Reshaping a nanobody against a Moraxellaceae PIN domain protein

The starting design is a 125-residue nanobody that the prediction cannot place reliably on its target, a PIN domain-containing protein from Moraxellaceae. All structures and effects on binding described here are a model's estimates, and none has been measured.

Target sequence: MYLLDTHIVIWLAQEPQKLNERLKALLLNKSIKVYFSTVNLWEVAIKKALGKADFDIDVKLLYQHLIENWYVQLPVLSRHCLLVQNLPLYHKDPFDKLIIAQTMSENFTLITKDTIIPQYPNLKLF

Starting nanobody: QVQLQESGGGTVQPGGSLKLSCSAAPEIFYLSGIVGWFRQAPGQEREFVAGISRSGARTYYADSVKGRFTISRDNAMNAVYLQMNSVKAEDTAVYYCAAALFSIRPSRAEHYDYWGQGTQVTVSS

Structure prediction before any mutation:
Amino acid sequence: MYLLDTHIVIWLAQEPQKLNERLKALLLNKSIKVYFSTVNLWEVAIKKALGKADFDIDVKLLYQHLIENWYVQLPVLSRHCLLVQNLPLYHKDPFDKLIIAQTMSENFTLITKDTIIPQYPNLKLF
Amino acid sequence: QVQLQESGGGTVQPGGSLKLSCSAAPEIFYLSGIVGWFRQAPGQEREFVAGISRSGARTYYADSVKGRFTISRDNAMNAVYLQMNSVKAEDTAVYYCAAALFSIRPSRAEHYDYWGQGTQVTVSS
């Protein structure tokens, strides 16, 4: 089972040409469950509110399209939040920390473009 | 290696009607978030014509075709249709079917992953 990082969610919505063929093949495979986090939506909402120059996503529309396109929502649970306190201090971004904790807690594989994330031991990466 | 196949093109008189079809392997239509029609006249860039969501609940139209063209889908046939009514000379173009895994912006051609070969529509007296 796979979990999308927020940058991948943004690419899917705004810049799908940046998705490589290996990732596109995974996303087209209907036997594979791909999750998005409520943290993804929250992060997108914050980035939009901050007025990032290249960022023009309606978060309600994004949520509706994710559900319509068979992506499964992963809510934030207390076990996810509690696991954050045990993570190494590599990341400063609270959104990334929580997504990593969710991935580990659920034993998912994280889909990300971030090259710093591979430093976490026991984190499965796509 | 996965291809969309357009059909139904041809010559039609102004004010007439024509129905285009787009078919593909079931997994393309079943898993694609949107299927769209684009057209390209000689010397012009491809322009968006119409799009339809996987469920069929959302349809999108370019302003130039609203009220004249209707997009629909038939999941049993794995097909998407473009019904062209009240056609005009400016509708003359090669029409392309395209599918995207996911797109919030159905009018953006660069967001579409799969494209057909095109079918010619010619509007002439």

Residues are numbered sequentially along each chain, not by an antibody scheme. Every mutation is in the nanobody, and each candidate is built on, and compared with, the best design so far.

Once L31→W in CDR1 and F102→V in CDR3 are made, the predicted interaction with the target is undermined. One hydrophobic side chain grows and another shrinks, but neither design has a dependable pose, so no contact explains the loss.

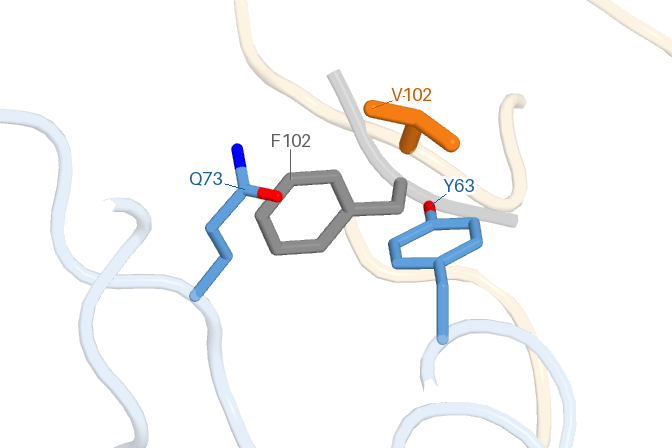
F102→V near target Y63 and Q73, with the old binder laid onto the new pose, the old side chain in gray, the new one in orange and target residues in blue. The close-ups each come from a single predicted structure, whose polar contacts are dashed; the text follows the consensus of the predictions, so the two can differ.

When L101→V and F102→Y are applied to CDR3, binding should weaken. The first shortens a side chain and the second adds a hydroxyl to a ring. The placement remains uncertain, and their effects cannot be separated.

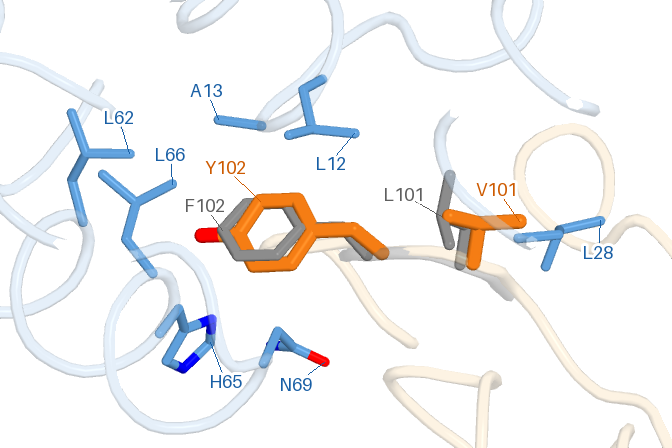
L101→V and F102→Y, with target L12, A13, L28, L62, H65, L66 and N69.

S32→G in CDR1 with R54→E in CDR2 confers little change in predicted binding. With the nanobody still unsettled, this says little about which charge suits position 54.

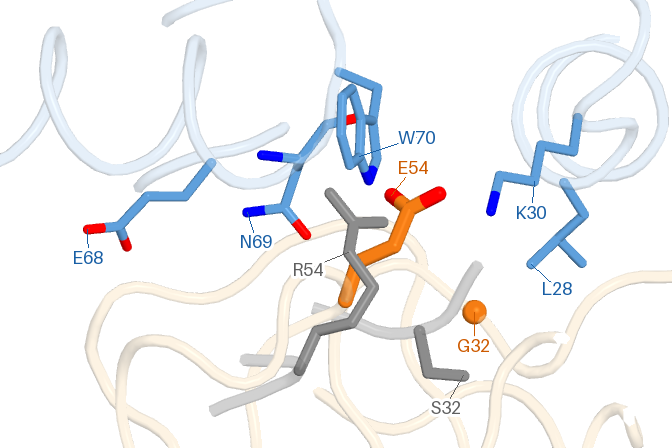
S32→G and R54→E, with target L28, K30, E68, N69 and W70.

Following F102→V alone, the nanobody is predicted to bind more weakly. There are no trustworthy contacts to consult, but trading the ring for a small branched side chain is evidently costly by itself.

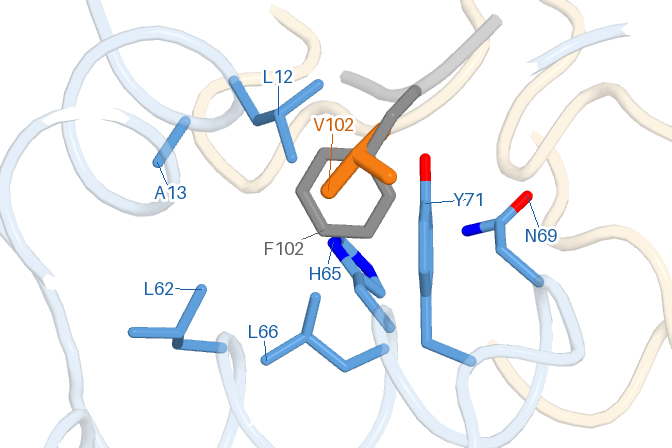
F102→V, with target L12, A13, L62, H65, L66, N69 and Y71.

The S103→G variant, altered in CDR3, far outperforms the starting design in predicted binding. A well-defined pose appears, with the backbone of G103 hydrogen bonding to that of target L12. Glycine plausibly lets the loop bend and approach the target more closely than serine allows. This becomes the best design so far.

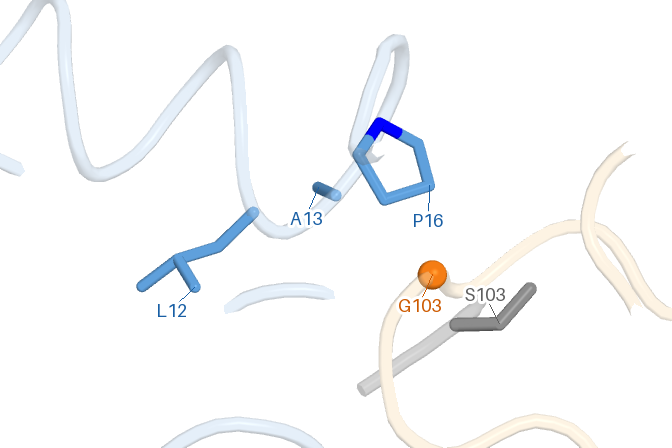
S103→G, with target L12, A13 and P16.

Once R54→P and F102→L are made, the modelled interaction is severely undermined. R54 had hydrogen bonded to target N69 and the backbone of E68, and lain against W70. F102 had nestled among target L12, P16, L19, L27, L28 and K24, a largely hydrophobic patch. Proline cannot donate hydrogen bonds and leucine offers less surface than phenylalanine, so either could explain why the pose is no longer reliable.

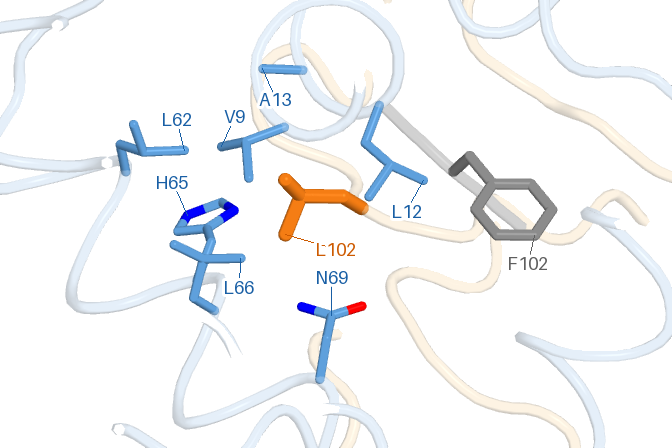
F102→L, with target V9, L12, A13, L62, H65, L66 and N69.

When I104→Y is applied to CDR3, binding should strengthen. Isoleucine had rested against target A13, I57, L61 and H65. Tyrosine keeps these neighbours, reaches L62 and forms a hydrogen bond to the backbone of target D58, though the backbone bond to A13 is lost. A larger ring with a polar tip seems to fill this site better. The pose also shifts, bringing binder L31 against target W70 and breaking the bonds from binder S53 and S55 to target E68. Y104 is carried forward.

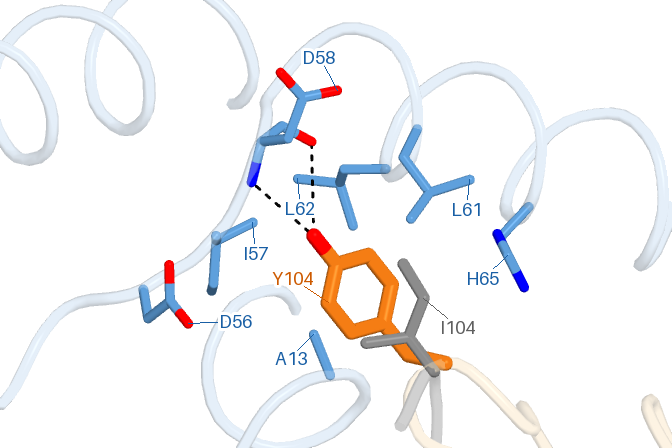
I104→Y, with target A13, D56, I57, D58, L61, L62 and H65.

Judged against the best design so far, L101→K in CDR3 confers greatly diminished predicted binding. Leucine had lain against target K24 and L28, whereas the lysine variant has no dependable pose. A positive charge is probably unwelcome beside another lysine and a hydrophobic side chain.

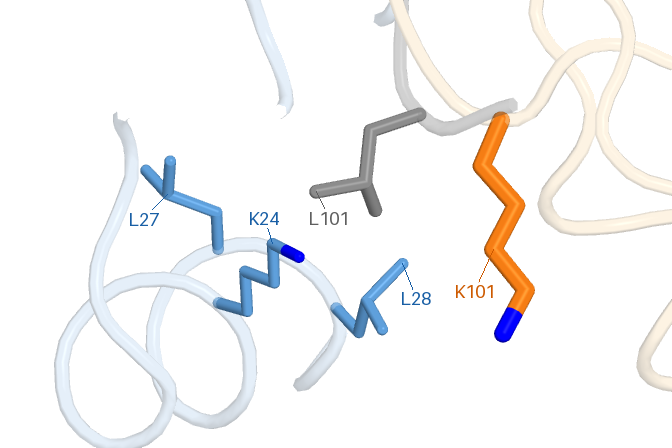
L101→K, with target K24, L27 and L28.

Following H111→I in CDR3, the nanobody is expected to bind far more weakly. Histidine had touched target Q14 and P16 and hydrogen bonded to the Q14 backbone. Isoleucine retains only the P16 contact, suggesting that this position needs polar bonding as well as bulk.

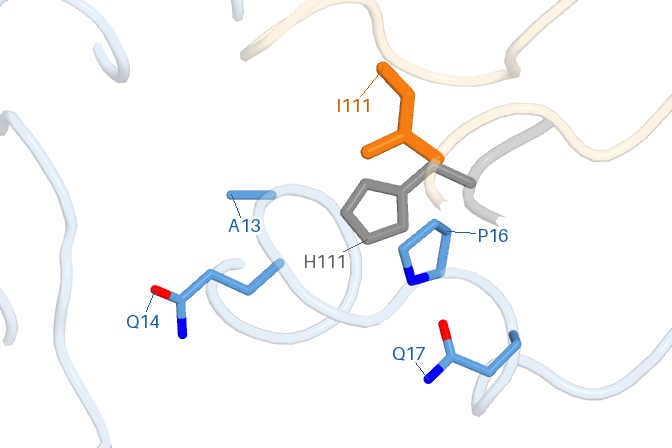
H111→I, with target A13, Q14, P16 and Q17.

The G103→N variant underperforms the best design so far in predicted binding. In the current pose the G103 backbone bonds to target H65. Asparagine preserves that bond, leans on H65 and adds a bond to target N69. However, binder F102 loses its own backbone bond to N69, and Y104 loses contact with H65. The new side chain seems to gain its contacts at its neighbours' expense.

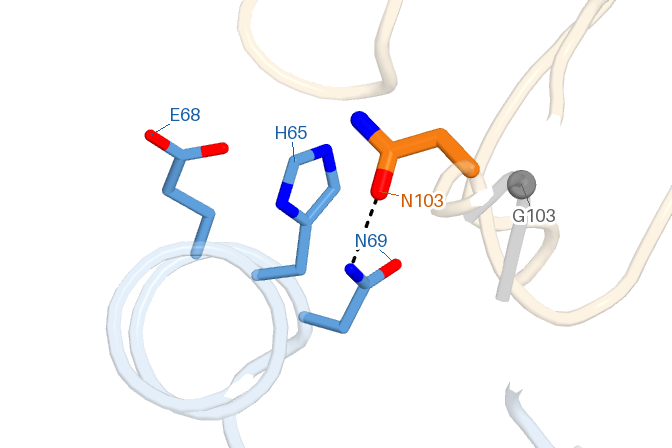
G103→N, with target H65, E68 and N69.

Once L101→F and Y104→V are made, the predicted interaction is greatly undermined and the placement becomes uncertain. A bulkier ring replaces the leucine beside target K24 and L28, while valine is probably too short to span the tyrosine's site. The share of each is unknown.

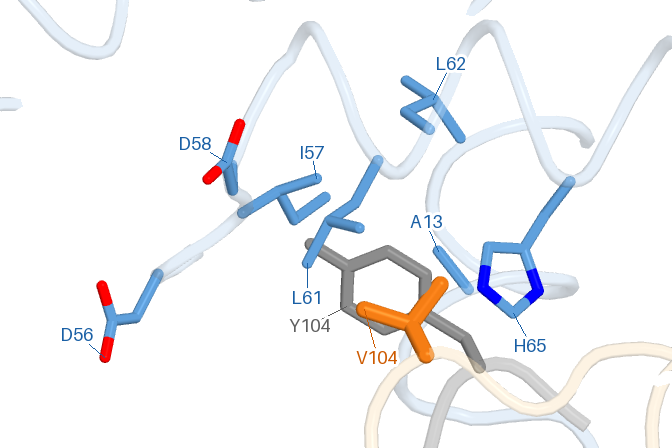
Y104→V, with target A13, D56, I57, D58, L61, L62 and H65.

When R54→T and Y104→V are applied, binding should weaken sharply. Threonine only grazes target N69 and W70, and lacks arginine's bonds to the E68 and N69 backbones. Valine still meets target A13, I57 and H65 but gives up L61, L62 and the D58 bond. Binder L31 also leaves W70, and a new bond from binder R105 to target Q14 does not compensate. Both shortened side chains may contribute.

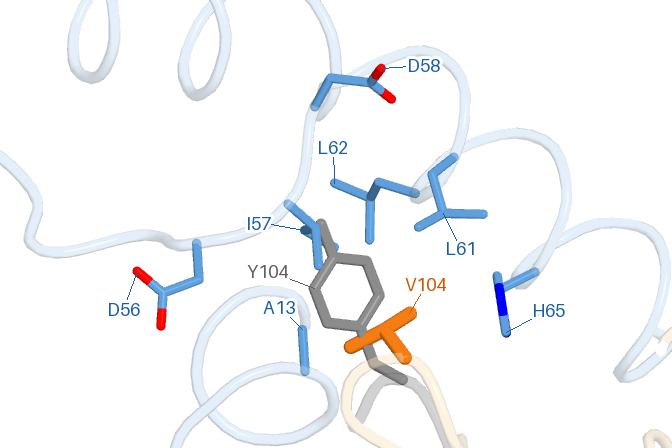
Y104→V, with target A13, D56, I57, D58, L61, L62 and H65.

L31→F in CDR1 with R58→I in CDR2 confers improved predicted binding. F31 keeps the leucine's contacts with target L28 and K30 but not those with N29 and W70. Binder R58 had formed a hydrogen bond to target Q64 and a salt bridge with E68, whereas I58 rests against Q64 and H65. The pose shifts, so that binder S53 and the R54 backbone bond to E68, while binder L101 leaves target L28. Removing the long arginine may let CDR2 settle more closely around E68. Both mutations are carried forward.

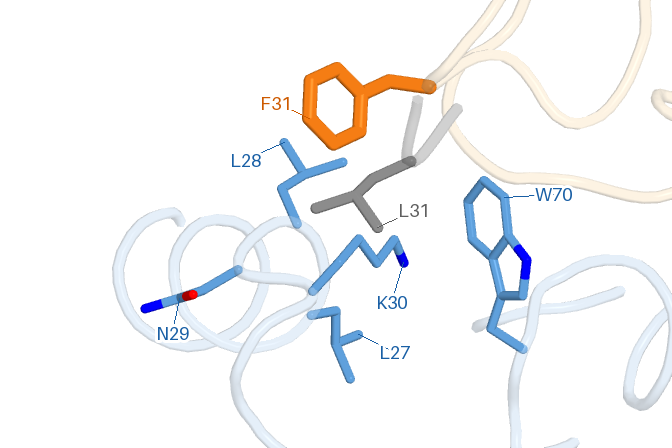
L31→F, with target L27, L28, N29, K30 and W70.

Following F102→G, the nanobody is predicted to bind far more weakly. The ring had sat among target L12, L19, K24, L27 and L28, and without it no reliable pose remains. This supports a role for F102 as a hydrophobic anchor.

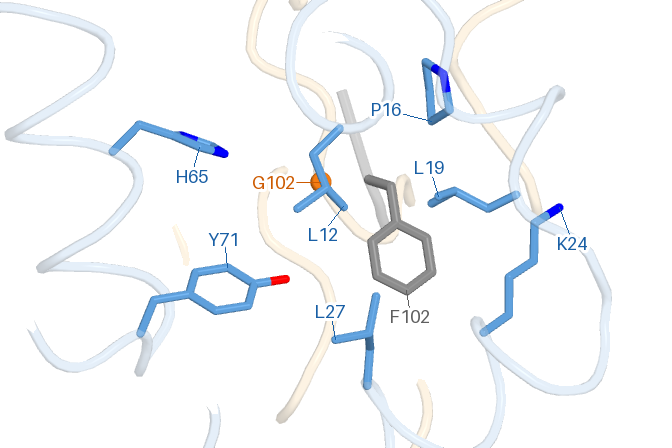
F102→G, with target L12, P16, L19, K24, L27, H65 and Y71.

The F31→L variant roughly parallels the best design so far in predicted binding. Leucine touches the same target residues, L28 and K30, while binder I34 and L101 pick up contacts with target H65 and L28, respectively. Since this reversion costs little, the earlier gain probably came from R58→I. F31 stays in place.

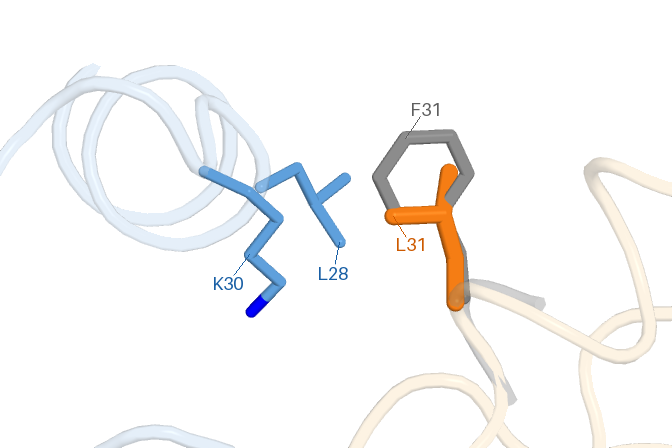
F31→L, with target L28 and K30.

Once G103→P is made, the modelled interaction is strongly undermined. Glycine, whose backbone is again bonded to target L12, gives way to a residue that only brushes L12 and H65. Binder Y104 also loses target L62, and binder R105 loses target I57. Proline is rigid and has no amide hydrogen, and its result agrees with serine and asparagine in suggesting that this turn needs glycine's small size and flexibility.

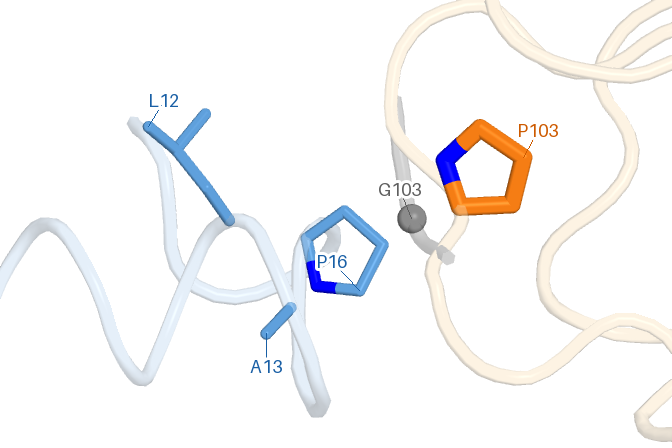
G103→P, with target L12, A13 and P16.

When F102→D is applied, binding should weaken greatly. A short, charged side chain replaces the ring amid the target's leucines, and the pose becomes unreliable. Burying a carboxylate there is probably costly, even with target K24 nearby.

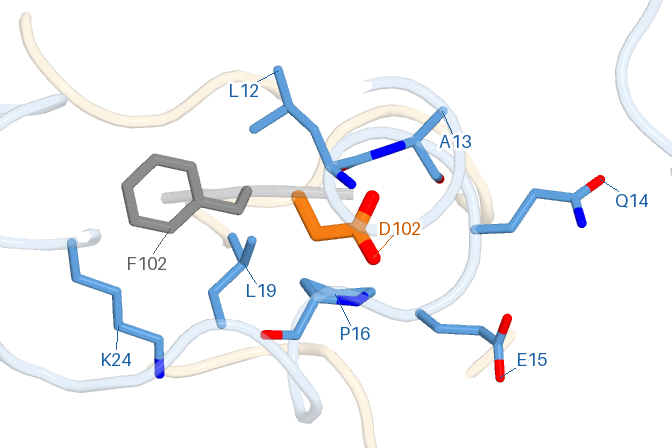
F102→D laid onto the earlier design's pose, with target L12, A13, Q14, E15, P16, L19 and K24.

The best design overall carries L31→F, R58→I, S103→G and I104→Y. It has a confidently modelled interface and is predicted to bind far better than the starting design.

Final nanobody: QVQLQESGGGTVQPGGSLKLSCSAAPEIFYFSGIVGWFRQAPGQEREFVAGISRSGAITYYADSVKGRFTISRDNAMNAVYLQMNSVKAEDTAVYYCAAALFGYRPSRAEHYDYWGQGTQVTVSS

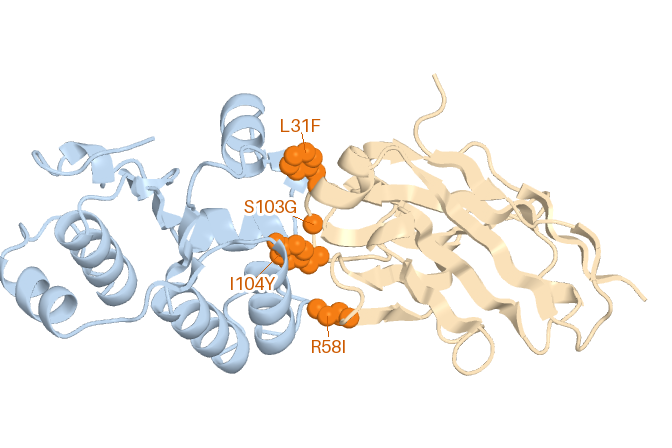
The whole final complex, with the target in pale blue, the binder in pale orange and side chains that differ from the start as orange spheres.

The predictions favor a binder whose CDR3 carries the interface through three adjacent positions. Phenylalanine at 102 occupies the patch formed by target L12, L19, K24, L27 and L28. Glycine at 103 allows a backbone bond to target L12. Tyrosine at 104 lies against target A13, L62 and H65 and, in the final pose, bonds to the A13 backbone. Nearby, binder R105 forms a salt bridge with target D56, and H111 offers a polar ring that rests on target P16 and bonds to Q17.

In CDR2, the favored arrangement has S53, R54 and S55 bonding to target E68, R54 also reaching N69 and W70, and a hydrophobic isoleucine at 58 against Q64 and H65. In CDR1, Y30 rests on target W70, and leucine or phenylalanine serves about equally at 31. The predictions argue against small or charged residues at 102, serine, asparagine or proline at 103, lysine at 101 and isoleucine at 111. Shortening R54 or Y104 also looks unfavorable, although those changes appear only in combination with others.